# Editing an antibody Fv against an archaeal elongation factor-like protein

The target is a translation elongation factor-like protein from unclassified Candidatus Micrarchaeota, possibly a single domain of it: MEKTEVGKVFNYFAKIGVAAINLTGDLKAGNRIYVESSEPFEQTVESMQIEHETVREAKAGDGIGMKMAKPCHKGNRIYKIVE

The starting antibody Fv, numbered sequentially along each chain: VH: EVQLQQSGPELVKPGASVKMSCKASGYTFTSPYMHWVKQKPGQGLEWIGYINTNRGSTKYNEKFKGKATLTSDKSSSTAYMELSSLTSEDSAVYYCARLPFDAYWGQGTLVTVSA VL: DIVMTQSPATLSVTPGDRVSLSCRASQSVENYLHWYRQKSHESPRLLIKYVSDLESGIPSRFSGSGSGSDFTLSINSVEPEDVGVYYCQNSKGGSTTFGSGTKLEIK

Predicted complex (target, then binder):
Amino acid sequence: MEKTEVGKVFNYFAKIGVAAINLTGDLKAGNRIYVESSEPFEQTVESMQIEHETVREAKAGDGIGMKMAKPCHKGNRIYKIVE
Amino acid sequence: EVQLQQSGPELVKPGASVKMSCKASGYTFTSPYMHWVKQKPGQGLEWIGYINTNRGSTKYNEKFKGKATLTSDKSSSTAYMELSSLTSEDSAVYYCARLPFDAYWGQGTLVTVSA
Amino acid sequence: DIVMTQSPATLSVTPGDRVSLSCRASQSVENYLHWYRQKSHESPRLLIKYVSDLESGIPSRFSGSGSGSDFTLSINSVEPEDVGVYYCQNSKGGSTTFGSGTKLEIK
């Protein structure tokens, strides 16, 4: 699997299943990501939020919220999967 | 731990402008967004807007467009707010804060507009 | 614009009382609802995120419930240090609206 680190989780809200992520690379809806949690998993980026406003793409330097398929934690790295 | 240190109180005349600062320090693995909130004496909280301190992009409450201008200096970890064309309605404490995710608020900057 | 209405405006209680503070939104804010307490001459302090997620360092006597447009902050045994004004905050849609506030006093 080829992948490039694009962000790191800085908070996780378990009650709503949302990770807060600081981006170091660009993301857009439809991208595949790999989440380096204690139980790593992949998912498709369905939507992202900037301060709770839905966006379809985000850039390096943005902080985003994203609904996660499985739990994650502060410090977990987020990778974009290269196809 | 993140700390937000705001600039000191301002006494200004109507029609003038004022620029205040909010310096972030401490551990900084947090949201890049800095929010600003107004509180008139004895009253509630009113959101002004936010700035992405990494990129400089902003979002404003429509009520404050033309009144408030948000800027930042990434190299000094400092966010700024300038208020223009001051009137007595602008007399308030102004807070910077990491909303809605973090529990960090600055101590507030008191602005008093007096003839 | 979403209007956040809190009730009662003032609540006078005795230490040890169980209290509930109401926050109502004019339209659904989903779960983007947070609670703060502001003590006299201090900055607001976050108590609860996303309806019911207790912030680190906040005593377990505080809890939150509700969804959509009706929310409640509960204190199951009020202590003297709980005096202050309580605000709910809507953060839905990239902007923020605070409620009108509930002042909690000790009799």

All structures and binding changes here come from a computational model of the interface, and none is measured.

## The heavy-chain CDR-H1 loop and the contacts around target His52

The first mutant combines heavy-chain p.Phe29Ile and p.Tyr50Phe. Phe29 lies against target Lys8, Val9, Phe10, Asn22 and Lys74, while Tyr50 rests on target Glu51. The pair underperforms the starting sequence in silico. Phe50 still meets Glu51, but Ile29 reaches only Lys8 and Phe10. Giving up that packing with no polar bond in exchange may be the cost, though the missing tyrosine hydroxyl could also matter.

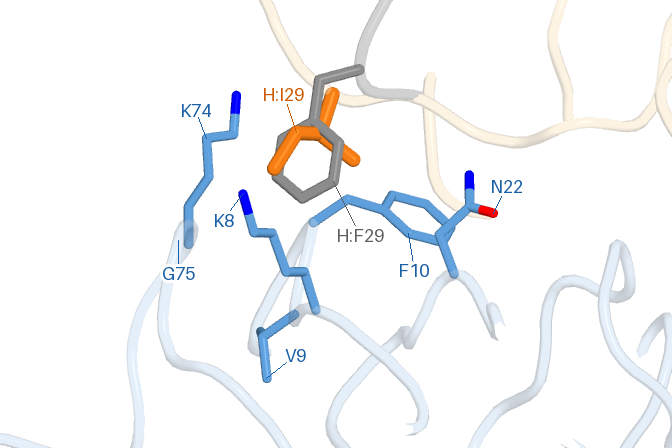
Heavy-chain p.Phe29Ile near target Lys8, Phe10 and Asn22, with the old side chain gray, the new one orange and target residues blue. Here and below, any dashes link polar atoms that lie close in one sampled model; only those that persist from model to model count as bonds in the text.

Heavy-chain p.Phe29Asp replaces the same broadly packed ring, alongside p.His35Tyr, where the histidine hydrogen-bonds to target Glu51. This mutant is predicted to improve binding and becomes the parent sequence. Asp29 forms a salt bridge with target Lys8, and Tyr35 both hydrogen-bonds to Glu51 and packs against it. A charge pair plausibly compensates for the lost ring, but either edit could supply the gain.

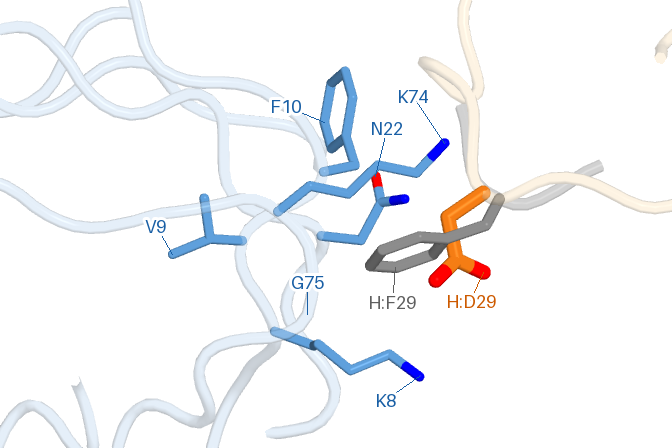
Heavy-chain p.Phe29Asp beside target Lys8, Phe10 and Lys74.

On the light chain, p.Tyr50Trp comes with p.Gly93Thr. Tyr50 contacts target Phe13, Ile16 and His52 and hydrogen-bonds to the histidine, while Gly93 bonds to His52 backbone to backbone. The combination is computed to be unfavorable. Trp50 keeps the packing, but both hydrogen bonds disappear, as do those from light-chain Ser91 to His52. The larger side chains probably disturb the polar network around this histidine.

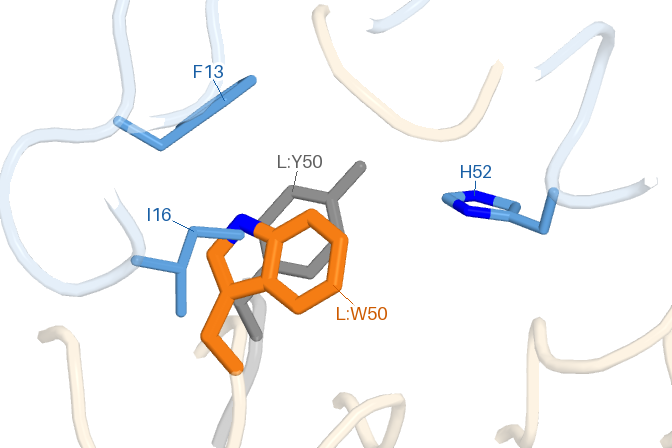
Light-chain p.Tyr50Trp with target Phe13, Ile16 and His52.

Heavy-chain p.Tyr35Phe removes just the hydroxyl from the ring that packs on and hydrogen-bonds to target Glu51. In silico, it underperforms the parent sequence. Phe35 retains the packing without the bond, and new contacts elsewhere do not compensate. The likely lesson is that a carboxylate enclosed by the binder needs polar partners to replace the water it loses.

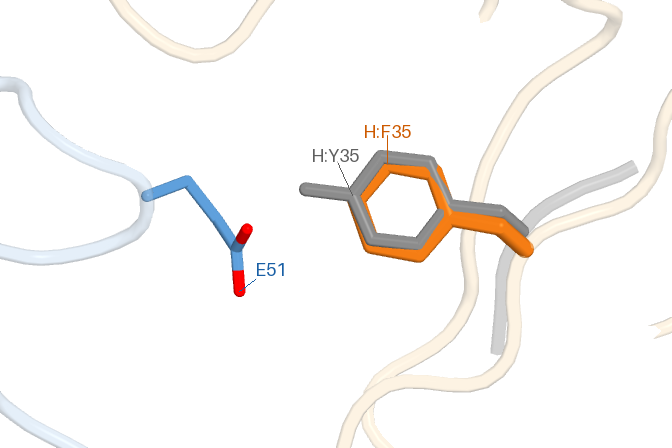
Heavy-chain p.Tyr35Phe next to target Glu51.

Another mutant joins heavy-chain p.Tyr33His and p.Leu99Phe with light-chain p.Tyr32Ala and p.Tyr50Phe. Heavy-chain Tyr33 contacts target Ile50, Glu51 and Gly63 and bonds to the Gly63 backbone, while Leu99 only grazes Glu51. Both light-chain tyrosines lean on target His52, with Tyr32 hydrogen-bonding to target Gln49 and Tyr50 to His52 itself. These edits are predicted to impair binding severely. The model cannot place the antibody reliably, so there are no new contacts to read. Removing several anchoring tyrosines together may be too much.

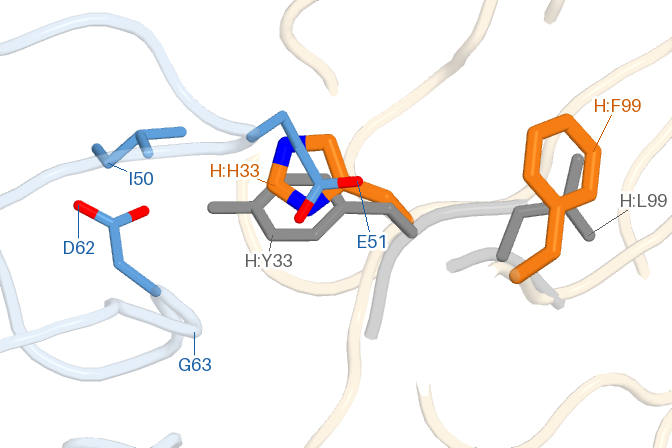
Heavy-chain p.Tyr33His and p.Leu99Phe, overlaid on the parent sequence's pose near target Ile50, Glu51 and Gly63.

## The rim at target Lys15 and the center at target Glu51

Light-chain p.Ser52Gln changes a CDR-L2 residue that has a backbone hydrogen bond with target Lys15. Predicted binding is essentially unchanged, and the parent sequence stays. Gln52 merely brushes Lys15, which suggests that this peripheral bond contributes little.

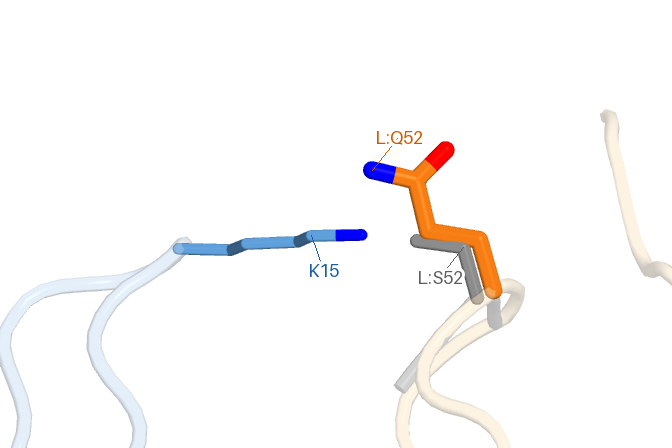
Light-chain p.Ser52Gln beside target Lys15.

Heavy-chain p.Ser31Asn and p.Tyr33Phe alter the serine resting on target Phe10 and the tyrosine spanning target Ile50, Glu51 and Gly63. The mutant underperforms by a wide margin in silico. Asn31 still touches Phe10, but Phe33 loses both the Ile50 contact and the bond to Gly63. Heavy-chain Asn52 also releases target Asp62. The tyrosine hydroxyl may help seat this region, although Asn31 could share the blame.

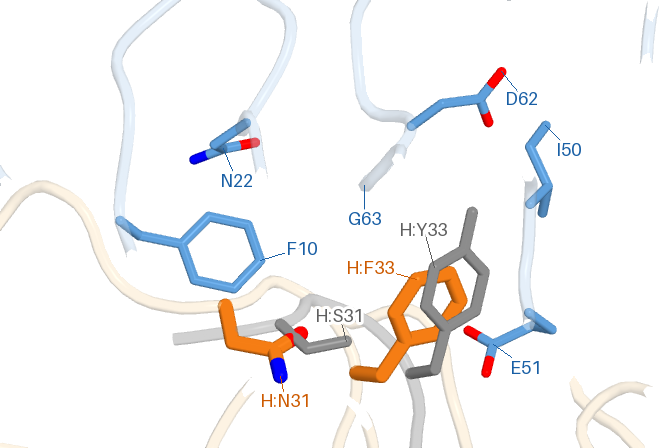
Heavy-chain p.Tyr33Phe and p.Ser31Asn with target Phe10, Ile50, Glu51 and Gly63.

In CDR-H3, heavy-chain p.Pro100Ser replaces a proline that sits against target His52. The edit is computed to be favorable and is carried forward. Ser100 hydrogen-bonds to target Glu51, and light-chain Asp53 gains a salt bridge with target Lys15, although some light-chain bonds to His52 and Lys15 drop out. Proline cannot donate a hydrogen bond, so serine probably helps by giving Glu51 another partner.

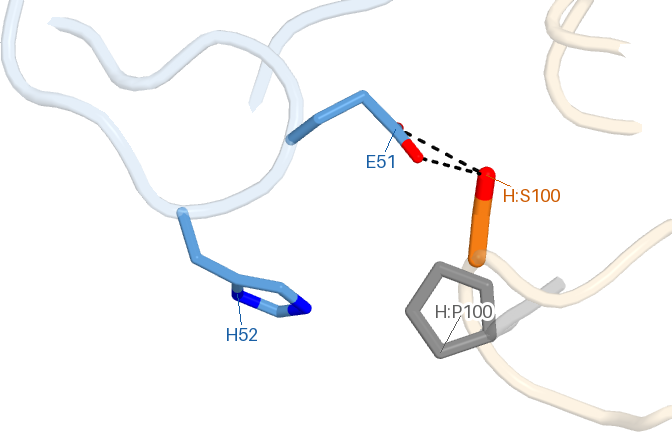
Heavy-chain p.Pro100Ser with target Glu51 and His52.

Heavy-chain p.Pro32Arg, p.Tyr33Glu, p.Tyr35Arg and p.Arg55Lys arrive together. Pro32 and Tyr33 cover target Gly63, and both tyrosines contact target Glu51. Arg55 lies along target Lys59 and Gly61 and forms a salt bridge with target Asp62. The set is computed to be highly unfavorable. No dependable complex emerges. Burying long charged side chains, including a glutamate near Glu51, is a plausible cause, but the edits cannot be separated.

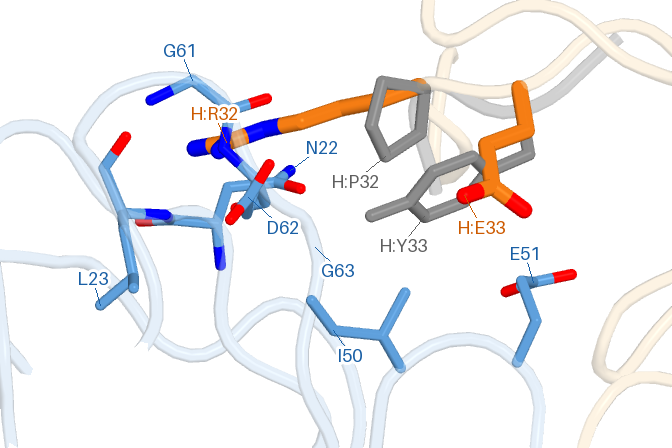
Heavy-chain p.Tyr33Glu and p.Pro32Arg, superimposed on the parent sequence's pose near target Glu51, Asp62 and Gly63.

## The aromatic patch and the CDR-H2 edge

Heavy-chain p.Phe101Tyr adds a hydroxyl to the ring nestled against target Phe10, Phe13 and Ala20. It performs on par with the parent sequence in silico and is not kept. Tyr101 touches the same residues, so the hydroxyl appears to be tolerated without finding a partner. Light-chain Tyr50 and Ser91 gain bonds to target His52, to no evident benefit.

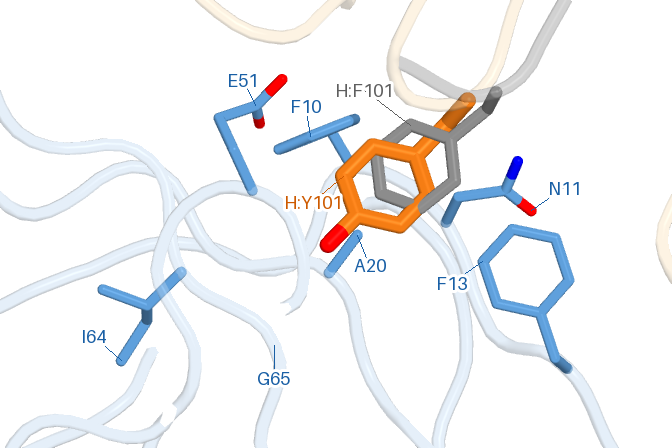
Heavy-chain p.Phe101Tyr among target Phe10, Phe13 and Ala20.

The same heavy-chain p.Phe101Tyr now accompanies heavy-chain p.Tyr35His and p.Ser57Asp and light-chain p.Ser52Asp. Phe101 sits on its hydrophobic patch and Tyr35 bonds to target Glu51, while neither serine has a steady target contact in this parent sequence. The mutant outperforms it in silico, and all the edits are carried forward.

Tyr101 now also reaches target His52, Ile64 and Gly65 and makes a backbone hydrogen bond with target Asn11. His35 preserves the bond to Glu51, and light-chain Asp52 has a backbone bond with target Lys15. Heavy-chain Asp57 lies near the like-charged target Asp62, hardly an obvious asset. The smaller ring at position 35 may let Tyr101 settle more fully, but this mutant cannot establish that.

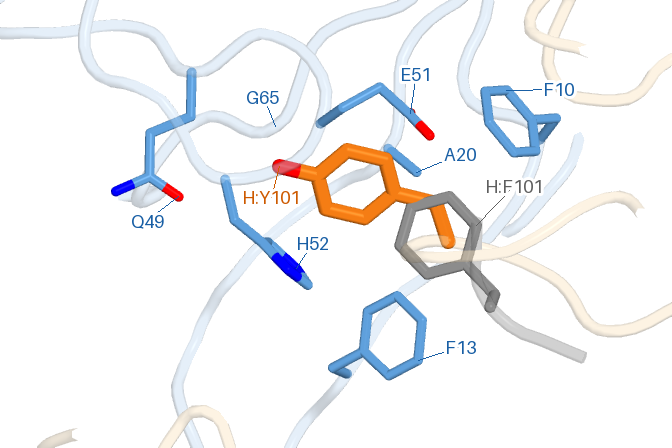
Heavy-chain p.Phe101Tyr with target Phe10, Phe13, Ala20, His52 and Gly65.

Heavy-chain p.Asn54Tyr and p.Arg55Phe are paired with light-chain p.Asn31Lys and p.Asp52Glu. Asn54 hydrogen-bonds to the backbone of target Gly61, and Arg55 bridges to target Asp62. On the light chain, Asn31 skims target Ile16 and Asp52 bonds to target Lys15. The prediction is a large impairment of binding. The antibody's placement becomes uncertain, perhaps because bulky aromatics cannot replace the polar contacts along the target's Gly61 and Asp62.

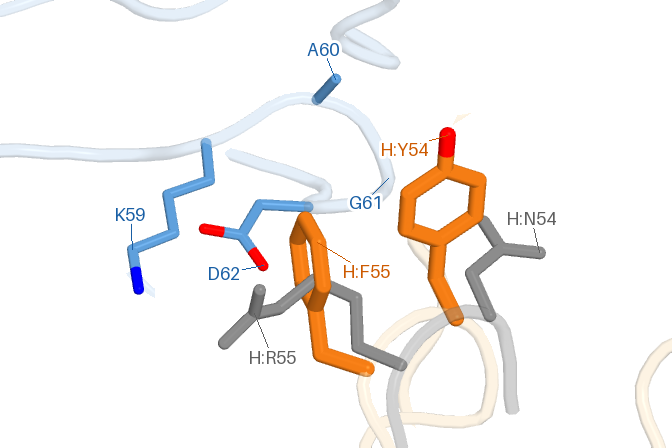
Heavy-chain p.Arg55Phe and p.Asn54Tyr, laid over the parent sequence's pose beside target Lys59, Gly61 and Asp62.

Heavy-chain p.Tyr101Phe takes the hydroxyl back off the ring that now extends from target Phe10 and Phe13 to His52, Ile64 and Gly65. This reversion is computed to be unfavorable. Phe101 retreats to Phe10, Phe13 and Ala20 and loses the bond with target Asn11. Tyrosine therefore contributes in this background, although it was neutral in the earlier one: an edit's value can depend on the rest of the sequence.

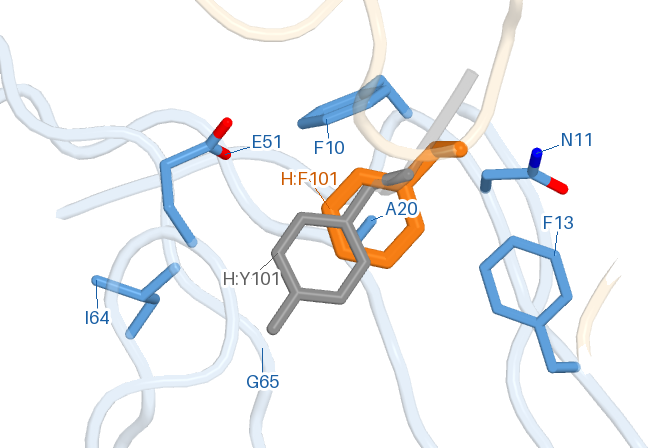
Heavy-chain p.Tyr101Phe near target Phe10, Asn11, Phe13 and Ile64.

Heavy-chain p.Arg55Thr, p.Ser100Pro and p.Ala103Ser are combined with light-chain p.Asn31Phe. Arg55 pairs with target Asp62 and Ser100 with target Glu51, whereas Ala103 makes no stable contact and Asn31 hardly meets target Ile16. Together they are predicted to impair binding. Thr55 and Pro100 still pack against the target but lose their bonds to its carboxylates, and Ser103 stays uninvolved. Those losses probably outweigh Phe31 packing on Ile16 and a new salt bridge from heavy-chain Asp57 to target Lys59.

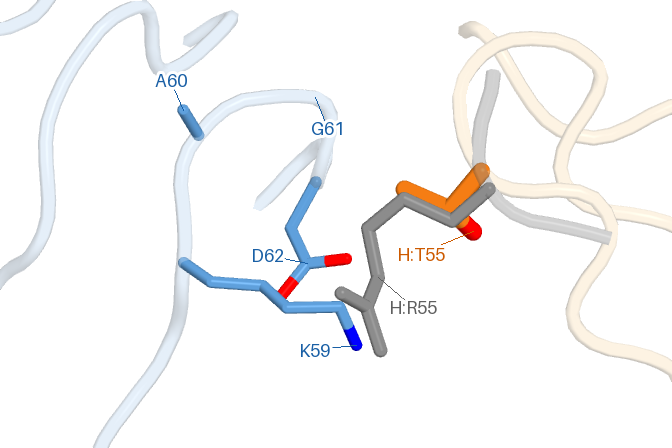
Heavy-chain p.Arg55Thr alongside target Lys59, Gly61 and Asp62.

## Contacts along the target's backbone

Light-chain p.Gly94Ala adds a methyl group in CDR-L3, where the glycine's backbone hydrogen-bonds to that of target Glu51. The edit is computed to be strongly unfavorable. Ala94 loses this bond and only just touches target Glu53. Light-chain Tyr32 also loses its bond to target Gln49, and light-chain Tyr50 its packing on His52. Glycine likely permits a close approach or backbone conformation that alanine cannot match.

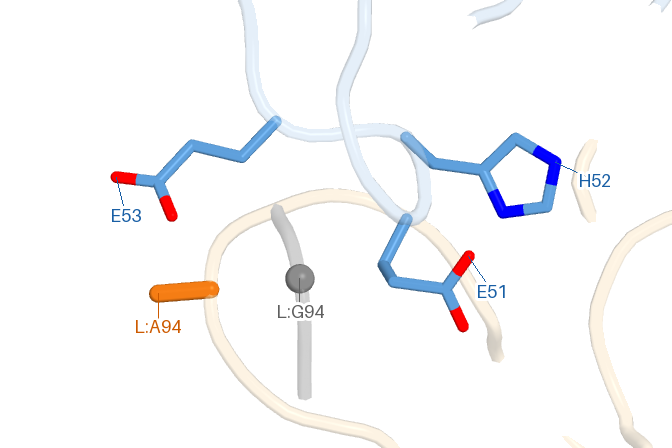
Light-chain p.Gly94Ala with target Glu51, His52 and Glu53.

Heavy-chain p.Tyr33Leu comes with p.Asn52Arg. In this parent sequence, Tyr33 packs on target Ile50, Glu51 and Gly63 without its earlier hydrogen bond, and Asn52 bonds to target Asp62. This mutant falls far short in silico, so the parent sequence stands. The model finds no trustworthy binding arrangement. Leucine may fill the flat ring's place poorly, or arginine may be too long despite its complementary charge.

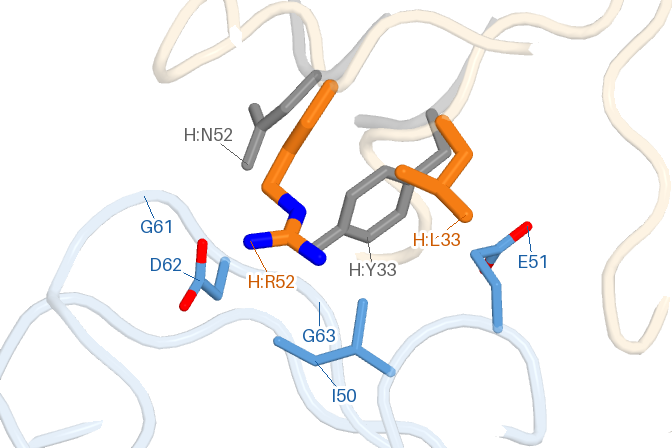
Heavy-chain p.Tyr33Leu and p.Asn52Arg, mapped onto the parent sequence's pose near target Ile50, Glu51, Asp62 and Gly63.

## What the predictions favor against this target

The best design carries heavy-chain p.Phe29Asp, p.Ser57Asp, p.Pro100Ser and p.Phe101Tyr and light-chain p.Ser52Asp, with heavy-chain His35 restored. It far outperforms the starting antibody in silico, and its interface is modelled with confidence.

Its sequence is: VH: EVQLQQSGPELVKPGASVKMSCKASGYTDTSPYMHWVKQKPGQGLEWIGYINTNRGDTKYNEKFKGKATLTSDKSSSTAYMELSSLTSEDSAVYYCARLSYDAYWGQGTLVTVSA VL: DIVMTQSPATLSVTPGDRVSLSCRASQSVENYLHWYRQKSHESPRLLIKYVDDLESGIPSRFSGSGSGSDFTLSINSVEPEDVGVYYCQNSKGGSTTFGSGTKLEIK

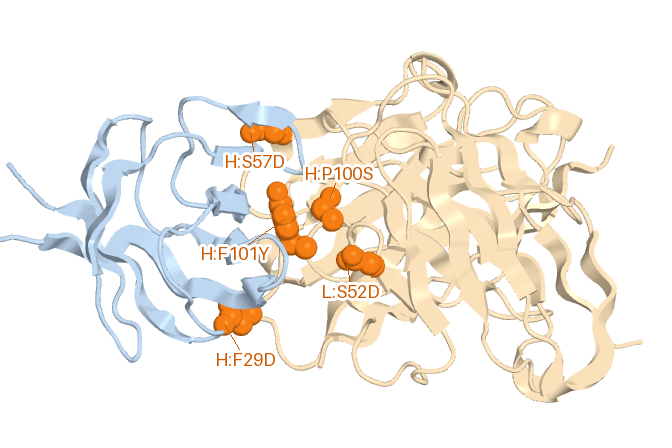
The whole final complex, with the target pale blue, the binder pale orange and side chains that differ from the start shown as orange spheres.

The predictions favor a polar surround for target Glu51 and His52. Glu51 is served by a hydrogen-bonding ring, histidine or tyrosine, at heavy-chain 35, serine at heavy-chain 100 and glycine at light-chain 94. Light-chain Tyr32, Tyr50, Ser91 and Gly93 hold His52, though none is edited alone.

The target's Phe10, Phe13 and Ala20 patch suits an aromatic at heavy-chain 101, with tyrosine preferred in the best design. Heavy-chain Tyr33 covers target Ile50 and Gly63, and every mutant replacing it fares far worse in prediction, always in company with other edits.

At the edges, the modelled interface pairs heavy-chain Asp29 with target Lys8, and polar heavy-chain Asn52, Asn54 and Arg55 with target Gly61 and Asp62. Light-chain 52 appears tolerant, and the separate value of heavy-chain Asp57 is unknown.

The predictions argue against adding even a methyl at light-chain 94 or removing hydrogen-bond partners from target Glu51. More tentatively, they disfavor crowding charges into the center of the interface and trading the CDR-H2 polar contacts for bulky rings.